The binder covers a mostly helical surface of the bacterial ribonuclease VapC, where charged side chains mingle with nonpolar ones and a short strand and loops adjoin the helices. The binder is a nanobody, numbered sequentially along its chain, as is the target. All structures and binding effects described here come from computation, not measurement.

Target sequence: MSTGYMLDTSICIEILRGRSAALNARLRSEHEPLHVSTVVVMELAVGPSKLADSRRAERLESFLARLDILAFDEDAARHTAAIRADLERRGRPIGPYDYQIAGHARSRGLTVVTRNTGEFERVAGLRVEDWSDVGKGVHE

Starting nanobody: QVQLQESGGGLVQAGGSLRLSCAASGSSVSKYAVTWYRQAPGKQREWVATMYPRVENRYASSVEGRFTLSRDNAKNTVYLQMNSLKPEDTAVYYCNLPKGWRDYWGQGTQVTVSS

Predicted complex (target, then binder):
Amino acid sequence: MSTGYMLDTSICIEILRGRSAALNARLRSEHEPLHVSTVVVMELAVGPSKLADSRRAERLESFLARLDILAFDEDAARHTAAIRADLERRGRPIGPYDYQIAGHARSRGLTVVTRNTGEFERVAGLRVEDWSDVGKGVHE
Amino acid sequence: QVQLQESGGGLVQAGGSLRLSCAASGSSVSKYAVTWYRQAPGKQREWVATMYPRVENRYASSVEGRFTLSRDNAKNTVYLQMNSLKPEDTAVYYCNLPKGWRDYWGQGTQVTVSS
């Protein structure tokens, strides 16, 4: 059952590049809310902040203005800790921001949309999709 | 479900002023861009102005200096203050809220500027 989607940084970058017809079509057909964690906002904002480039900052803001931005809260932090403990115990770590994005999405019952499905699929209790993968469609 | 309702249109003489309202439900005007477009009969829909959540508003060159966006978060409403109106501003004005890659539109409000 779909309750909405959380986009990770990798898929956001791919959307901003604008070169995937499959991704563009999937985005236009989606009726469920699309979310990003404030962790993803932070990751995306590093470049525009370093360059003091008003055009890049405006482009990022136009992109974010289509999305529901979710603050990383205590529930997200507790899910993140549980995920990290589980994956480290199993010797299958993922990146530190990926833990947070996964924990945040899981705390909110959201499906993660990412290009890095192999990493996020390690997370128990998390649905993962890659909308840039032509012809594969992820349906449950 | 996101719904938008425009109001405040009417007939005004050139040089006059009107304030349009775009009241939203099912979404927050402070979270997403809210854009005004206008369409005169037989013409394509034309961008007028965009209110962004976190950066400066943007205006079409034809209206800059005459039109001003503002927002009332408590009423979940965006306003377009239109001053120094000209006959060429005559159009149906629509507000738009893009949520994800789906666009939501109001029904429009008629603005008629007589000379």

At the outset, the nanobody's CDR1 lies by target residues Ala65 to Asp68, and CDR2 reaches Glu58, Glu61, Ser62 and Ile69. In CDR3, Trp101 rests against target Ile15, Leu27, Arg28, Leu34, Phe63, Arg66 and Leu67. Each mutant is built on the running best and compared with it, and edited residues always belong to the binder.

## Mutant 1

With Arg54 to Met in CDR2 and Trp101 to Ile in CDR3, predicted affinity is lower. Arg54 originally lies against target Ile69, and Trp101 covers the largely nonpolar patch around target Leu27 and Phe63. The mutant has no reliable docking position. Isoleucine may be too small to replace the indole, but the edits are not tested separately. The starting design remains the running best.

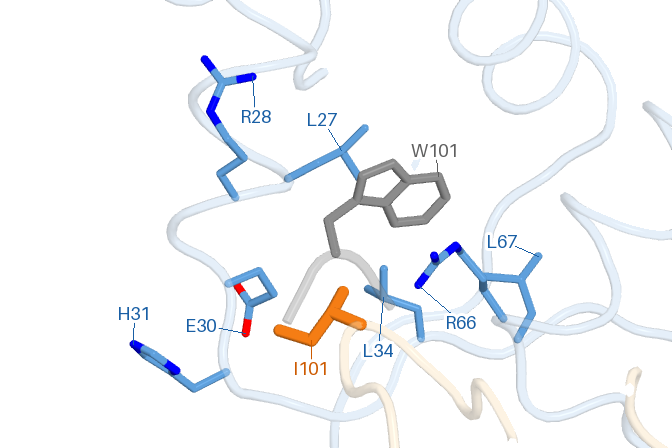
Trp101 to Ile near target Leu27, Leu34, Arg66 and Leu67, with the old side chain gray, the new one orange and target residues blue. These views use one predicted model apiece and draw its polar contacts as dashes; the discussion ignores those that don't recur across predictions.

## Mutant 2

Tyr32 to Arg in CDR1 and Val55 to Ser in CDR2 are together predicted to strengthen binding. Position 32 moves from target Arg66 and Leu67 to Pro33, while position 55 leaves target Glu61 and only grazes Ile69. The binder shifts, bringing framework Trp47 against target Glu58 and Glu61 and letting Tyr52 hydrogen-bond to the Glu61 backbone. Binder Ala33, Gly100 and Arg102 lose hydrogen bonds to the target backbone. The benefit may come from this repositioning, and both edits enter the running best.

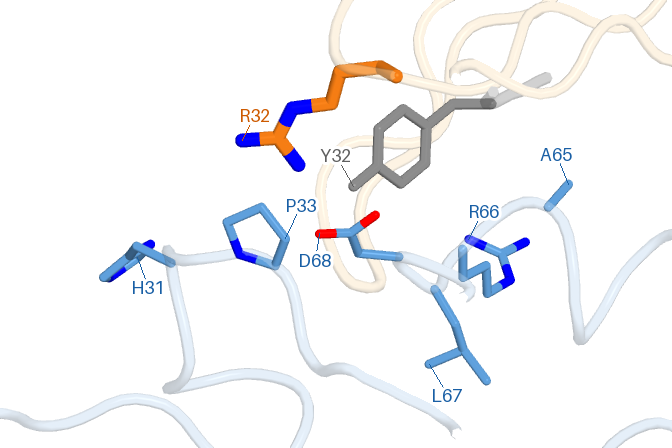
Tyr32 to Arg, shown with target Pro33, Arg66, Leu67 and Asp68.

## Mutant 3

The modelled interface deteriorates sharply with Tyr52 to Phe and Arg54 to Leu. In the running best, Tyr52 hydrogen-bonds to target Glu61 and lies against Leu64 and Ile69, while Arg54 forms a salt bridge with target Asp68. The edits remove a hydroxyl and a positive charge facing these acidic residues, but no dependable complex emerges to show which loss matters. Neither is kept.

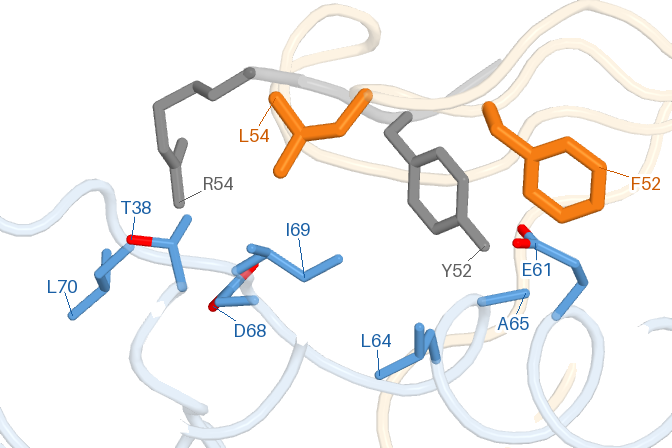
Tyr52 to Phe and Arg54 to Leu beside target Glu61, Leu64, Asp68 and Ile69.

## Mutant 4

Combining Ser55 to Thr, Gly100 to Leu and Trp101 to Tyr is predicted to be highly damaging. Ser55 has little contact to lose, whereas the Gly100 backbone hydrogen-bonds to target Arg66 and Trp101 covers the nonpolar patch. The mutant cannot be placed with confidence. A bulky side chain at 100 and a smaller, more polar ring at 101 could each disturb CDR3. The running best stands.

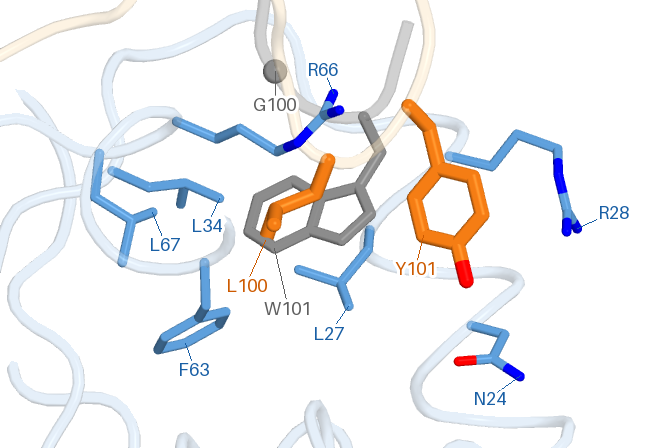
Trp101 to Tyr and Gly100 to Leu, with target Leu27, Leu34, Phe63 and Arg66.

## Mutant 5

Ser55 to Tyr and Arg58 to Asn, both in CDR2, leave predicted affinity about the same. Tyr55 now hydrogen-bonds to the backbone of target Ser54 and touches Ala57, Glu58 and Glu61. Position 58 trades contact with target Glu61 for a hydrogen bond to Glu58. As the binder shifts, its Arg32 gains a salt bridge with target Asp68, but Trp47 and Ala33 lose their packing. Gains and losses appear to cancel, and the edits are not retained.

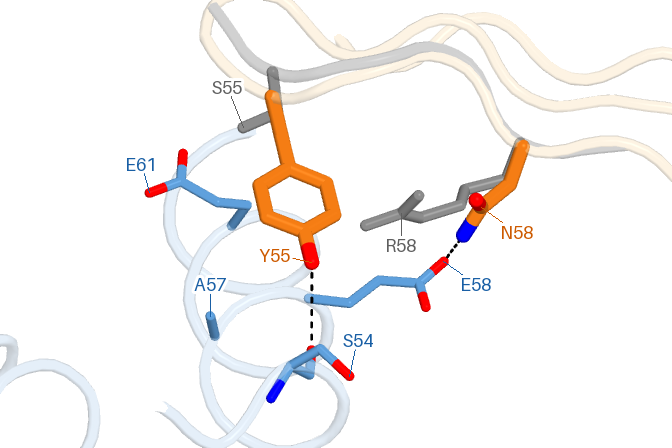
Ser55 to Tyr and Arg58 to Asn near target Ser54, Ala57, Glu58 and Glu61, with the old binder laid onto the new pose.

## Mutant 6

The CDR1 pair Arg32 to Gln and Ala33 to Gly is predicted to be tolerated, with no clear gain. Position 32 moves from target Pro33 to Arg66, and position 33 exchanges packing on target Ala65 for a hydrogen bond between backbones. This part of the loop seems to accept alternative contacts. The running best is unchanged.

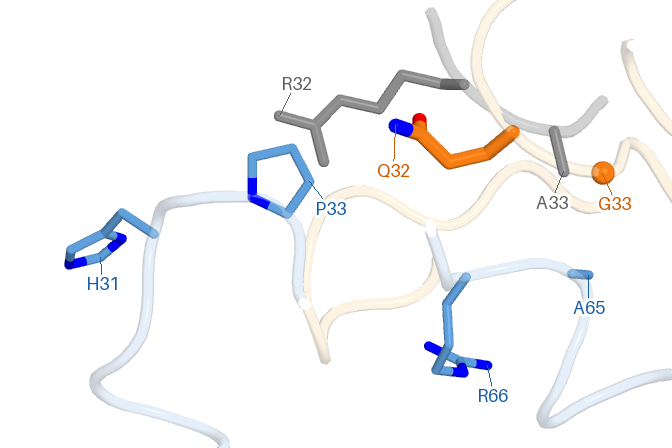
Arg32 to Gln and Ala33 to Gly alongside target Pro33, Ala65 and Arg66.

## Mutant 7

A mutant carrying Arg58 to Phe, Trp101 to Gly and Asp103 to Tyr underperforms greatly in silico. It gives up the arginine next to target Glu61, the entire side chain covering the nonpolar patch, and the aspartate that forms a salt bridge with target Arg66. No trustworthy binding geometry is found. Any of these losses could contribute, and all three edits are dropped.

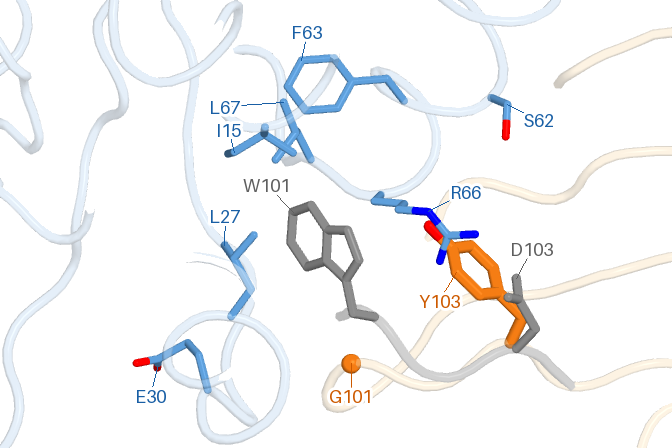
Trp101 to Gly and Asp103 to Tyr near target Leu27, Phe63 and Arg66, with the mutant laid onto the earlier design's pose.

## Mutant 8

Predicted affinity is much lower with Tyr52 to Ile and Ser55 to Asn. Both new residues touch target Glu61, but Ile52 lacks the tyrosine's hydrogen bonds and its packing on target Leu64 and Ile69. The binder shifts and loses the packing of Trp47 and Ala33. New salt bridges, from binder Arg32 to target Asp68 and binder Arg58 to target Glu58, apparently cannot compensate. Mutant 2 remains the running best.

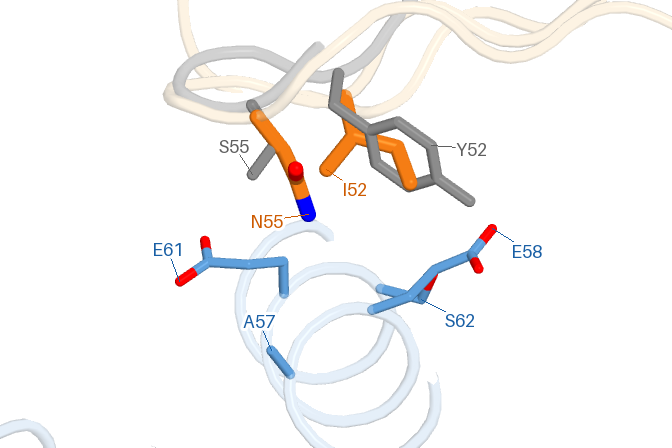
Tyr52 to Ile and Ser55 to Asn near target Glu58 and Glu61, with the old binder laid onto the new pose.

## Mutant 9

Arg32 to Glu in CDR1 and Lys99 to Arg in CDR3 are jointly predicted to be advantageous. Position 32 leaves target Pro33 and finds no lasting partner, while position 99 swaps a glancing contact with target His31 for one with Arg66. Elsewhere, binder Tyr37 gains a hydrogen bond to target Ser62, and Gly100 recovers its bond to the backbone of target Arg66. The effect therefore looks indirect. This mutant becomes the running best.

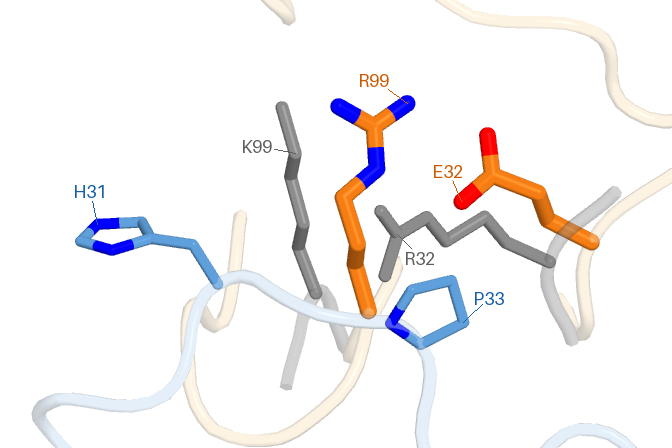
Arg32 to Glu and Lys99 to Arg, shown with target His31 and Pro33.

## Mutant 10

With Tyr52 to Phe and Arg54 to Ser, the modelled interface is about as good as before. Phe52 loses the hydrogen bonds to target Glu61 but still lies against Leu64, Ala65 and Ile69. Ser54 gives up the salt bridge to target Asp68 without replacing it. The ring at 52 thus seems more important than these polar contacts. Mutant 3 also carries Phe52, but differs at 54 and in its parent design, so its much poorer result cannot be assigned to phenylalanine alone. The running best keeps Tyr52 and Arg54.

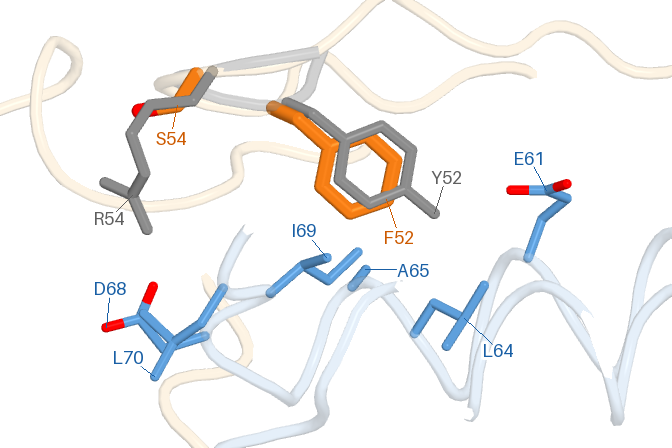
Tyr52 to Phe and Arg54 to Ser beside target Glu61, Leu64, Ala65, Asp68 and Ile69.

## Mutant 11

Tyr52 to Trp and Pro98 to Ser are predicted to weaken binding severely. Beforehand, Tyr52 sits among target Glu61, Leu64, Ala65 and Ile69, and Pro98 rests on target Ala65 and Arg66. The mutant yields no convincing complex. Tryptophan may be too large for the site, or serine may loosen a CDR3 shape that proline holds. Neither edit is carried forward.

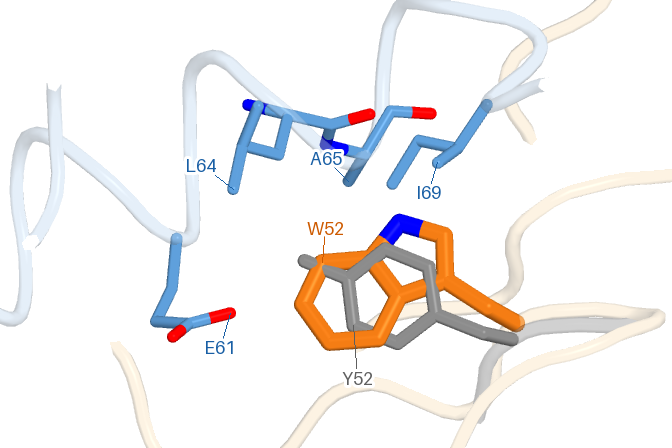
Tyr52 to Trp near target Glu61, Leu64, Ala65 and Ile69, with the mutant laid onto the earlier design's pose.

## Mutant 12

For Tyr52 to Phe, Gly100 to Ser and Asp103 to Val, predicted affinity is far lower. The mutant's placement is too uncertain to read new contacts. Because Phe52 is tolerated in mutant 10 on the same parent, suspicion falls on the CDR3 edits. Both affect partners of target Arg66, which is held by the Gly100 backbone and the Asp103 carboxylate. The running best is retained.

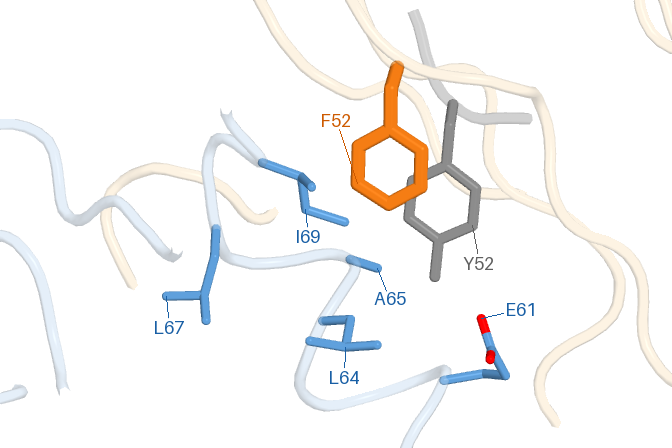
Tyr52 to Phe among target Glu61, Leu64, Ala65 and Ile69.

## Mutant 13

The pairing of Arg54 to Glu with Trp101 to Phe underperforms in silico. Glu54 loses the salt bridge to target Asp68, whose charge it now shares. Phe101 still touches target Ile15, Leu27, Leu34, Phe63 and Arg66, but no longer reaches Arg28 or Leu67. Binder Tyr52 also trades its hydrogen bonds to target Glu61 for one to the Ala65 backbone. Reduced coverage and charge repulsion are both plausible causes, and the edits are discarded.

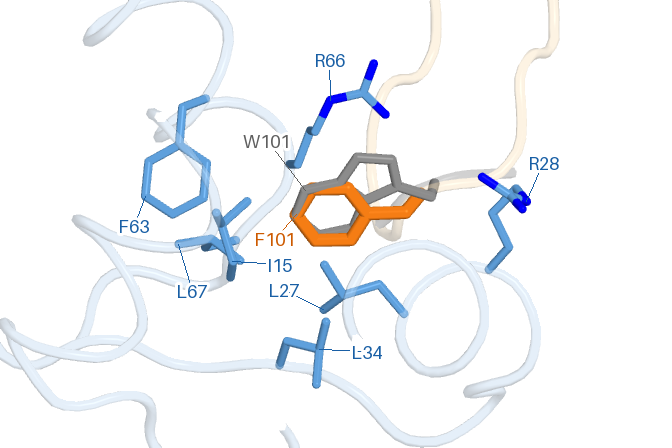
Trp101 to Phe against target Ile15, Leu27, Arg28, Leu34, Phe63, Arg66 and Leu67.

## Mutant 14

The modelled interface deteriorates with Gly100 to Asn and Arg102 to Leu. Asn100 keeps the bond between its backbone and that of target Arg66, and adds contact with target Leu34 and a hydrogen bond to the Glu32 backbone. Leu102 merely rests on target His31, whereas arginine hydrogen-bonds to His31 and the backbone of target Arg28. Losing those bonds, or glycine's conformational freedom, may outweigh the additions. Mutant 9 remains the running best.

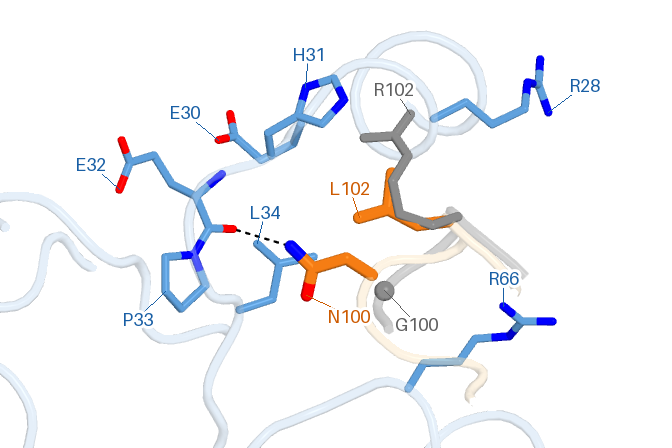
Gly100 to Asn and Arg102 to Leu near target Arg28, His31, Glu32, Leu34 and Arg66.

## Mutant 15

Together, Tyr52 to Lys, Arg58 to Trp and Gly100 to Ala are predicted to be very damaging. They remove the ring at 52 and the salt bridge from Arg58 to target Glu61, and add a methyl group where CDR3 meets target Arg66. With no reliable pose, their contributions cannot be separated. None is kept.

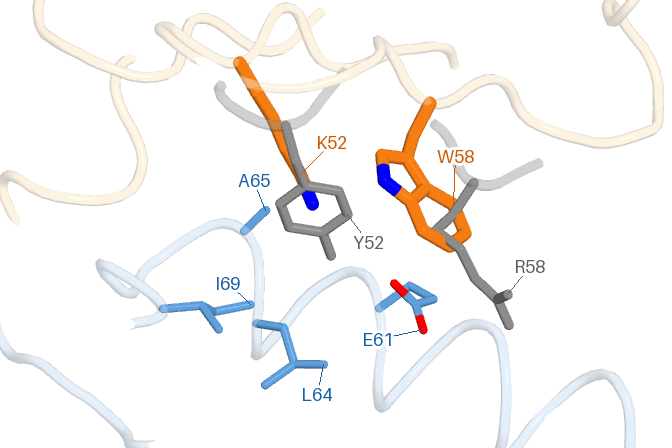
Tyr52 to Lys and Arg58 to Trp, with target Glu61, Leu64, Ala65 and Ile69.

## Mutant 16

With Ser28 to Asp in CDR1, plus Thr50 to Val and Glu56 to Pro in CDR2, the design outperforms the running best in silico. Positions 28 and 56 make no persistent target contact before or after. Position 50, which skims target Ala65, now also brushes Glu61, and binder Tyr37 loses its hydrogen bond to target Ser62. These contacts do not explain the gain, although proline might stiffen CDR2. All three edits are carried forward.

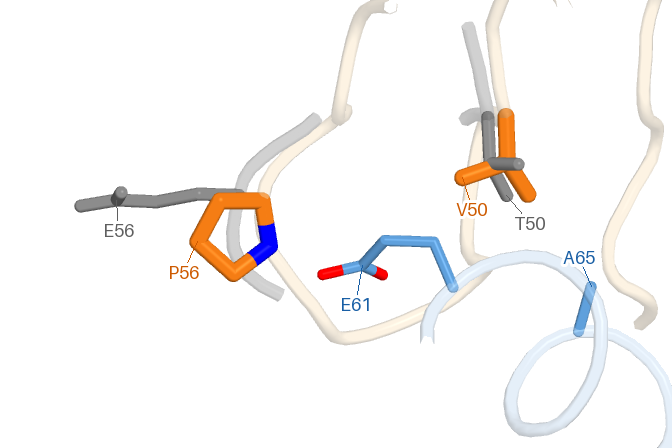
Thr50 to Val and Glu56 to Pro, shown with target Glu61 and Ala65.

## The resulting design

Mutant 16 is the best design overall, with a confidently modelled interface and much higher predicted affinity than the start. It carries Ser28 to Asp, Tyr32 to Glu, Thr50 to Val, Val55 to Ser, Glu56 to Pro and Lys99 to Arg.

Final nanobody: QVQLQESGGGLVQAGGSLRLSCAASGSDVSKEAVTWYRQAPGKQREWVAVMYPRSPNRYASSVEGRFTLSRDNAKNTVYLQMNSLKPEDTAVYYCNLPRGWRDYWGQGTQVTVSS

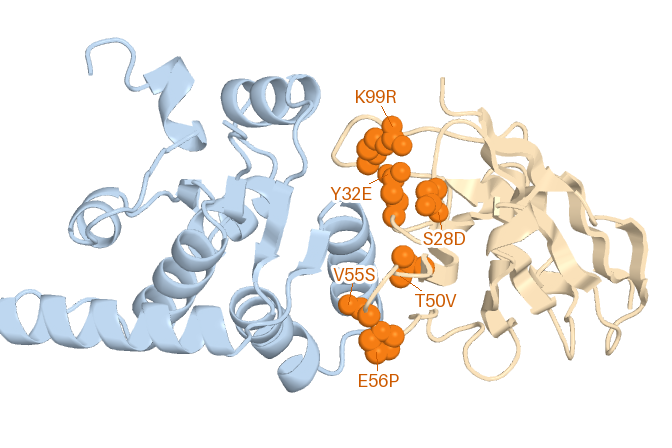
The whole final complex, with the target pale blue, the binder pale orange and side chains that differ from the start as orange spheres.

## What the target wants

The predictions favor a large aromatic residue at binder position 101, covering the patch around target Leu27, Leu34, Phe63 and Leu67. Every mutant that replaces Trp101 or Gly100 fares worse, although each also carries other edits. Binder Pro98, the Gly100 backbone and the acidic Asp103 together engage target Arg66, while Arg102 donates a hydrogen bond to the backbone of target Arg28.

At position 52, the predictions favor tyrosine, or in one setting phenylalanine, against target Leu64, Ala65 and Ile69. Nearby, binder Ala33 rests on target Ala65, and Trp47 on target Glu58 and Glu61. Binder Arg54 and Arg58 complement target Asp68 and Glu61, though each can give way to a small polar residue in some combination.

The models argue against shrinking Trp101, adding a side chain at 100, putting a nonaromatic residue at 52, or removing the acid at 103. The gains come from combined edits at peripheral positions that leave these central side chains in place.